The target was a PTS EIIA type-2 domain-containing protein from Actinomycetota, a member of a family known for relaying phosphate during bacterial sugar uptake.

Target sequence: MPTGKIALTTAELVIVGLEADTKEHATRLLAERMVAAGRVTEIEGYLEDVRLREGQMNTGLPGGIGIPHARSAFVTHPTVAIGTSSRGVDFGAHDGPAHLIFLIGAPDGSDDAHLHILAALARKIVHEDFRQMLRDADSPKVIADIIKKEVTL

Its site combined a largely hydrophobic helical face, running from L115 to V126, with a neighbouring patch around L61, P62 and I65, and a more polar region containing R53, Q56 and H69. The binder, a 94-residue miniprotein, was modelled against this surface through its second and third helices.

Starting binder: MTVEEELEEVIKLTNAVLAIAKAKSDEAFHLLDGIFFQGMNSVRSVRREIARTGDVEEGERQIRELIKFMRDFTLDFLPILKGTIKEQEERARQ

Predicted structure:
């Protein structure tokens, strides 16, 4: 965790049972949590940055993962917002919808913090049992605690 | 070595690991490919900044940091990939 004073995620940044018909709606629901938590200062600007990044590369990954992300002038601290969805949301992966959605934001800067966050997540979510543990969690606090413990920068 | 030679080496390393992952683990392949894609996007962004400002020394320093990032991730991914492959091979023997 970069500073130890501002956590990468918190229970307020987690939605268990996220329901959305589109990846754009799912991403907005998570971004609204980031706004409420003081992590995003202008939601439309942030969402535009995410959309532009997604146009460069599809953020749906095999194993039921959606990972929308962007570096943005509208993000105050490195942040991960997390949603679980039993029905899933189509993020464009070839093997089906996303059941775990990780919205990543990082402030503009020279260190590419969003890449470091993405890499740290990747080391854990490649494992099916880790993905299932997150999907089985019944509360936002459980998910936030798992991420704080297991996803280190 | 030049920055370009270092970049070529990390590209070759990563492509070799991607080939292994493609044959054995769909999840690992797409995660590694995605991180590498984003790392290369950052290299391209630094190159555009060099062209705008002329600050080659700082640009090359930043590219070397990105090369180190991509190399370290790719190499750290091998044990993860090896473990995933072993689990799949054990199940296939059933």

All structures and binding effects described here were computed rather than measured. Each candidate was made from the incumbent, the best design up to that point, and compared with it.

The first candidate carried T84L in binder helix 3, where threonine had grazed target H127. Predicted binding was greatly reduced. No reliable bound arrangement emerged, so there were no contacts to explain the loss.

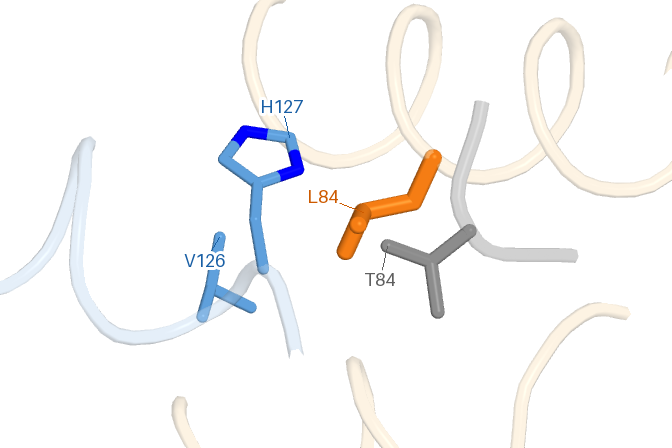
T84L near target V126 and H127, with the old side chain in gray, the new one in orange and target residues in blue. Each close-up shows one of several predicted models, with close polar atoms joined by dashes; the text counts only contacts that most of the models share.

Next came Q38N with F73H. Binder Q38, in helix 2, had hydrogen-bonded to target R53 and H69, while F73, in helix 3, had rested on target A119, A122 and R123. The pair was predicted to be severely damaging, and the complex could not be modelled with confidence. A shorter amide might have fallen short of its partners, and histidine might have suited the nonpolar surface less well, but their effects were not separated.

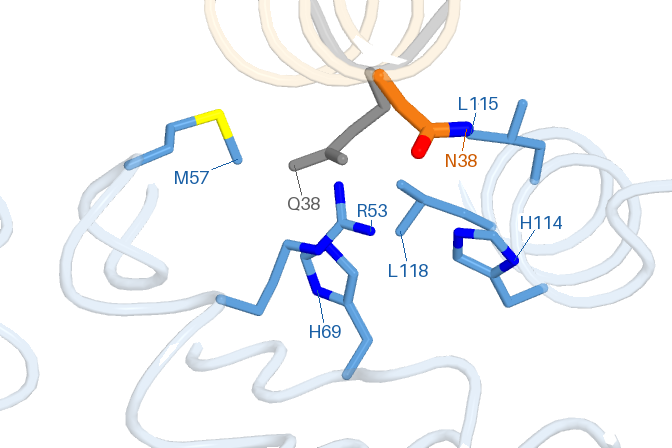
Q38N overlaid on the earlier design's pose, with target R53, H69 and nearby residues.

E27L replaced a helix 2 glutamate that had lain against target P62 and formed a salt bridge with R131. Predicted binding improved greatly, making this candidate the incumbent. Leucine packed against target L61, I65, V126 and R131, suggesting that covering this hydrophobic patch was worth more than the charge pair. Elsewhere, binder I80 reached target H127, while binder F37 and Q38 lost their packing against target Q56 and R53, respectively.

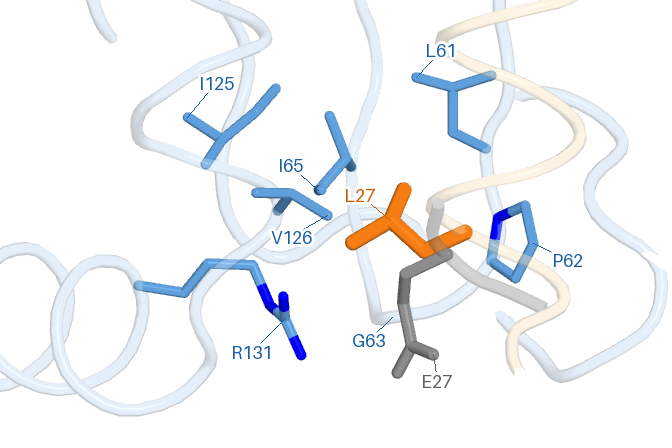
E27L among target L61, P62, I65, V126 and R131.

L27S and L31W then changed that leucine and its neighbour one turn along, which had touched target L61, A122, I125 and V126. The result was a large reduction in predicted binding. Serine made only glancing contacts, whereas tryptophan kept the old partners and added target I67. Lost hydrophobic coverage at binder position 27 was a plausible cause, although the bulky indole may also have contributed.

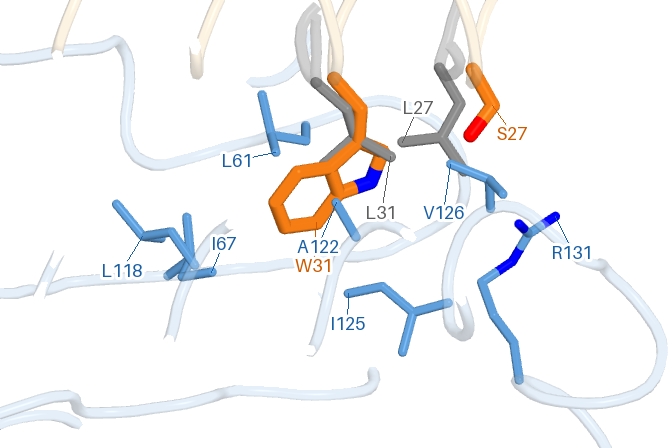
L27S and L31W with target L61, I67, A122, I125, V126 and R131.

Another helix 2 candidate combined D26E and R48E. Binder D26 had touched target P62 and hydrogen-bonded to H94; binder R48 had no lasting partner on the target. Predicted binding was essentially unchanged, and the incumbent stayed. E26 preserved the hydrogen bond and E48 remained out of contact, which probably explained the indifference.

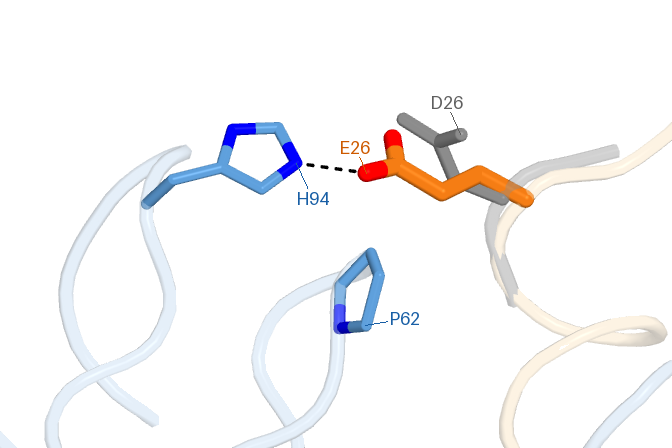
D26E beside target P62 and H94.

S45R altered a helix 2 serine that had made no persistent contact with the target. It was predicted to be tolerated, without benefit, and was not kept. The arginine likewise found no steady partner.

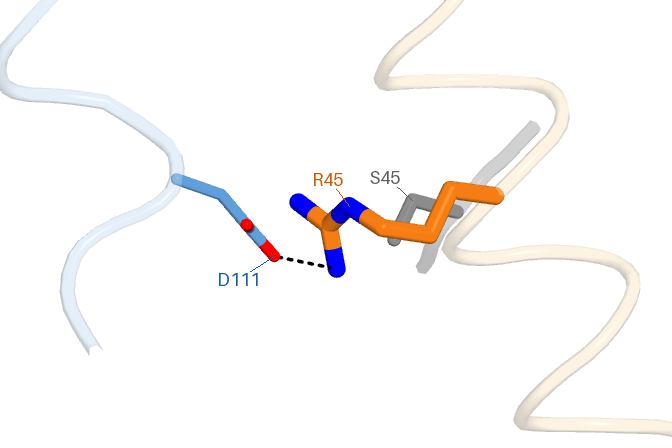
S45R shown with target D111.

Q38D put a negative charge where the incumbent's glutamine had hydrogen-bonded to target R53. This substitution was predicted to be advantageous and was carried forward alongside E27L. Aspartate formed a salt bridge with target R53, hydrogen-bonded to H69 and packed against H69 and L118. Nearby, binder F37 gained packing against target R53 and Q56, and binder N41 gained a hydrogen bond to Q56, although binder I80 lost target H127. Charge complementarity was the likely benefit. The similarly short asparagine had lacked that charge, but its pairing with F73H prevented a clean comparison.

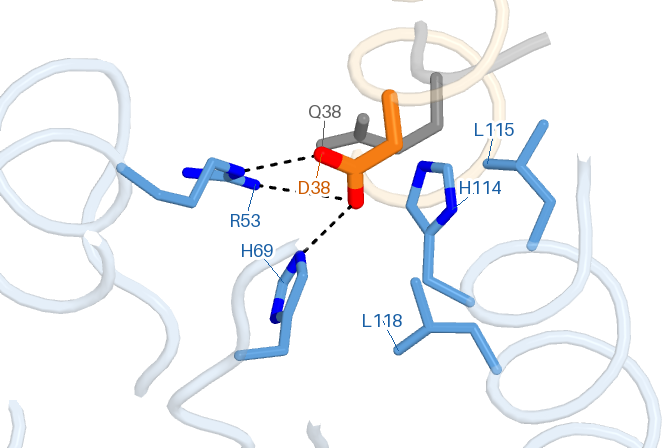
Q38D with target R53, H69, H114, L115 and L118.

S45R was tried on this new incumbent, in which the serine lightly brushed target R71. Predicted binding hardly moved, so serine stayed. The arginine now formed a salt bridge with target D112 but also lay against the positively charged R71, and attraction and repulsion may have cancelled.

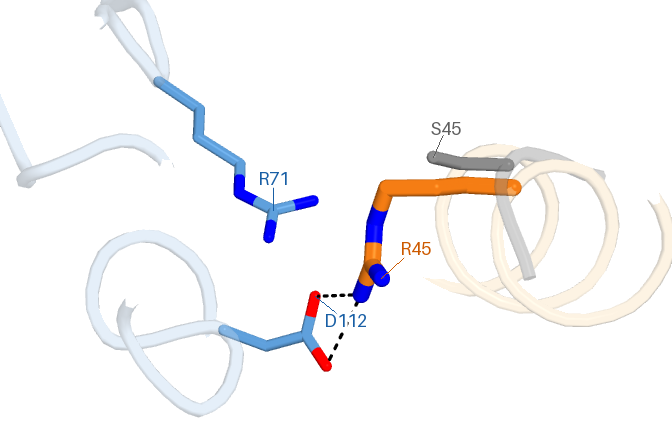
S45R beside target R71 and D112.

T84L also returned, at a point when the threonine had no stable target contact. This time it was predicted to be tolerated, though it did not displace the incumbent. Leucine only skimmed target V126 and H127. The contrast with the first candidate suggested that its effect depended on the rest of the binder, which now included L27 and D38.

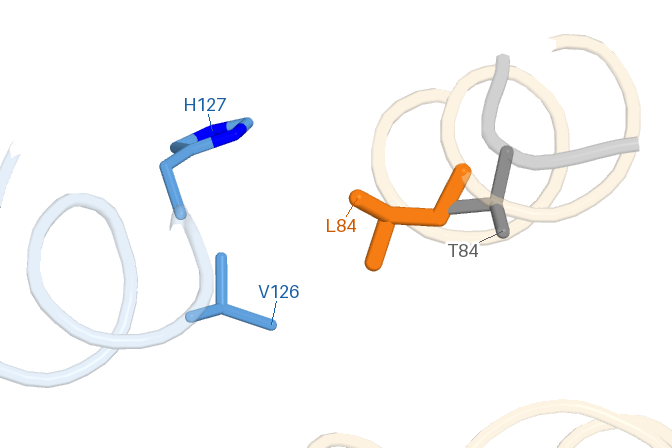
T84L alongside target V126 and H127.

G39F introduced an aromatic ring into helix 2, where glycine had made marginal contact with target L115. Predicted binding remained about the same, and the substitution was dropped. Phenylalanine still scarcely reached L115, apparently adding little buried surface. New contacts from binder S42 to target H114 and binder Q62 to target S110 brought no evident advantage.

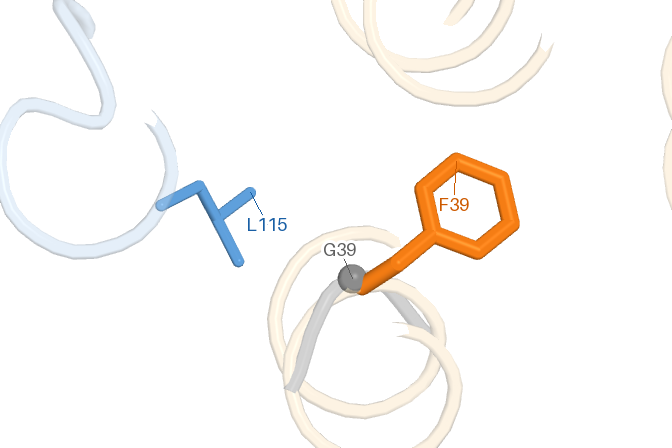
G39F next to target L115.

The following candidate paired S25H with S45R. Binder S25, in a loop, had no regular target partner, and S45 had just reached target R71. Together they left predicted binding effectively unchanged and were not adopted. Histidine brushed target V126, while arginine again met both D112 and R71, presumably with the same electrostatic compromise.

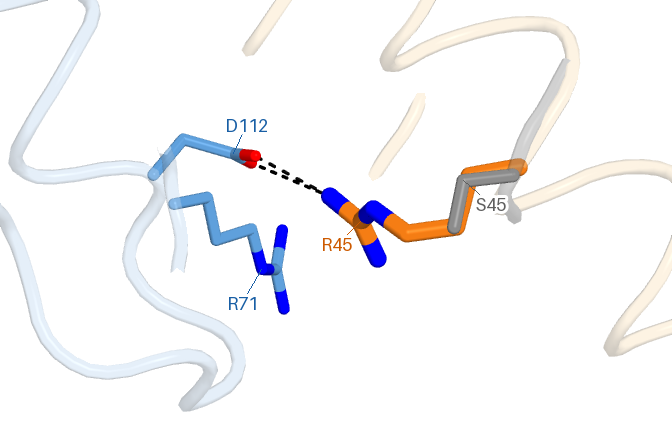
S45R, from the paired substitutions, with target R71 and D112.

S25H was then combined with T84L; neither original residue had consistently touched the target. Predicted binding improved, and both substitutions entered the incumbent. Binder L84 now packed against target V126, with H25 lightly touching the same valine. Since neither T84L alone nor S25H with S45R had helped, the two may have cooperated around V126, but neither could be given sole credit.

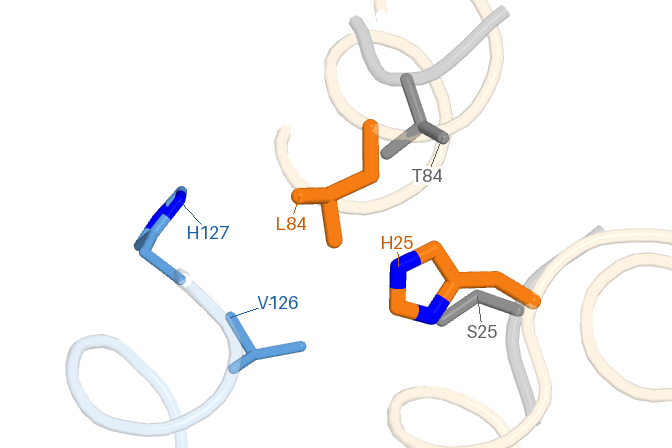
S25H and T84L near target V126 and H127.

D26P replaced the aspartate that had packed against target P62 and H94 and hydrogen-bonded to the latter. The substitution was predicted to be tolerated but offered no gain. Proline retained only the P62 contact, implying that the hydrogen bond was dispensable. Its location at the start of helix 2, where proline is most easily accommodated, probably limited any structural cost.

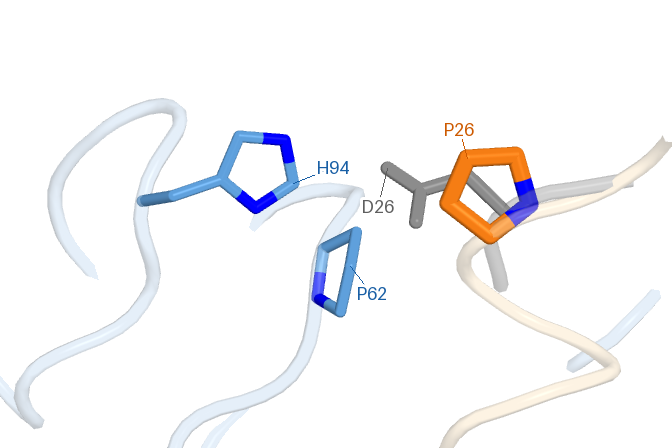
D26P with target P62 and H94.

In helix 3, Q62K changed a glutamine that had been in faint contact with target S110. There was no appreciable change in predicted binding, and the incumbent stood. Lysine settled against S110, a peripheral contact that seemed to count for little.

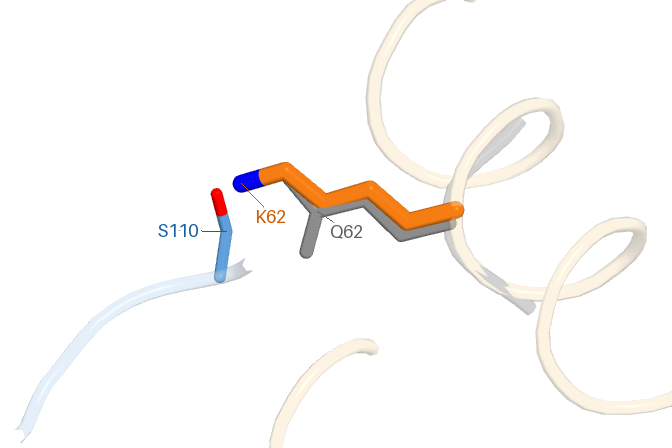
Q62K beside target S110.

D26Y revisited the aspartate lying against target P62 and hydrogen-bonded to H94. Predicted binding was about level with the incumbent's, so aspartate was retained. Tyrosine packed against both residues without the hydrogen bond, again suggesting a permissive position.

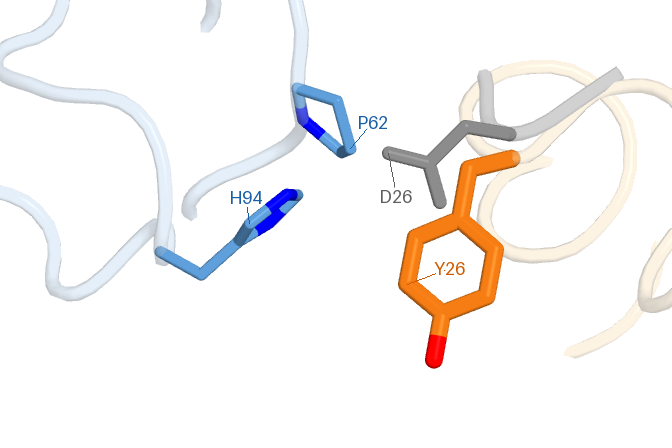
D26Y near target P62 and H94.

N41T exchanged the helix 2 asparagine that had hydrogen-bonded to target Q56. It was predicted to be neutral and was not carried forward. Threonine barely reached Q56, so that hydrogen bond probably contributed little.

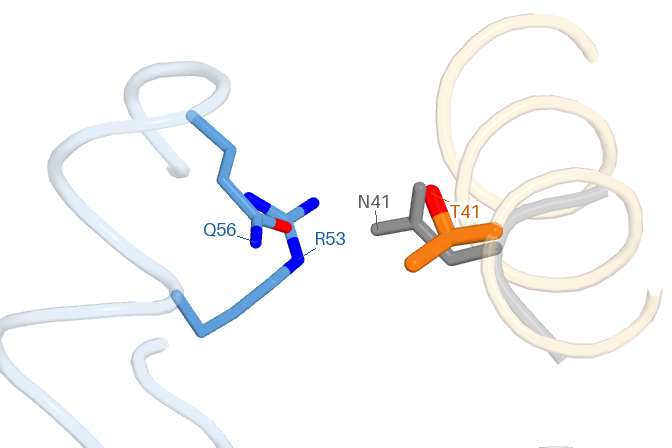
N41T with target R53 and Q56.

The best design overall was therefore the candidate carrying S25H, E27L, Q38D and T84L. Its interface was confidently modelled, and its predicted binding was greatly improved over the starting binder's.

Final binder: MTVEEELEEVIKLTNAVLAIAKAKHDLAFHLLDGIFFDGMNSVRSVRREIARTGDVEEGERQIRELIKFMRDFTLDFLPILKGLIKEQEERARQ

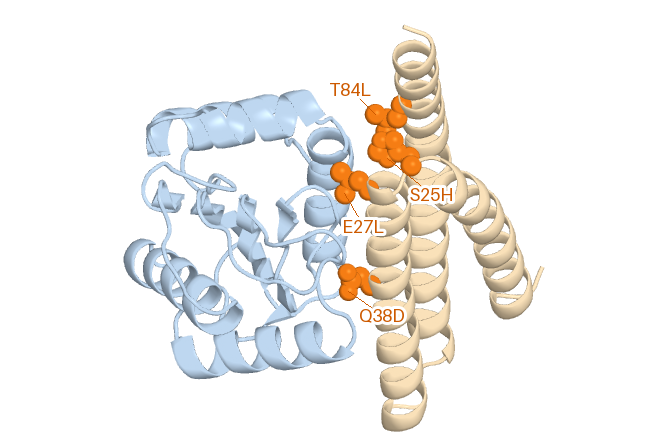
The whole final complex, with the target in pale blue, the binder in pale orange and the side chains changed by S25H, E27L, Q38D and T84L as orange spheres.

Taken together, the predictions favored a hydrophobic binder face with a well-placed negative charge. Leucine at binder position 27 covered target L61, P62, I65 and V126, while aspartate at 38 engaged target R53 and H69. Leucine at 84, accompanied by histidine at 25, extended the coverage of target V126. Binder L31, I35, F69, F73, F77 and I80 lined the target's helical face, binder F37 lay against target R53, Q56 and M57, and binder D76 paired with target R123, although none of these was varied alone.

Binder positions 26, 39, 41, 45, 48 and 62 accepted the substitutions tried without predicted gain, even when contacts were added. The choices to avoid, on these predictions, were glutamate at 27, serine at 27 together with tryptophan at 31, asparagine at 38 together with histidine at 73, and leucine at 84 in a binder lacking L27 and D38.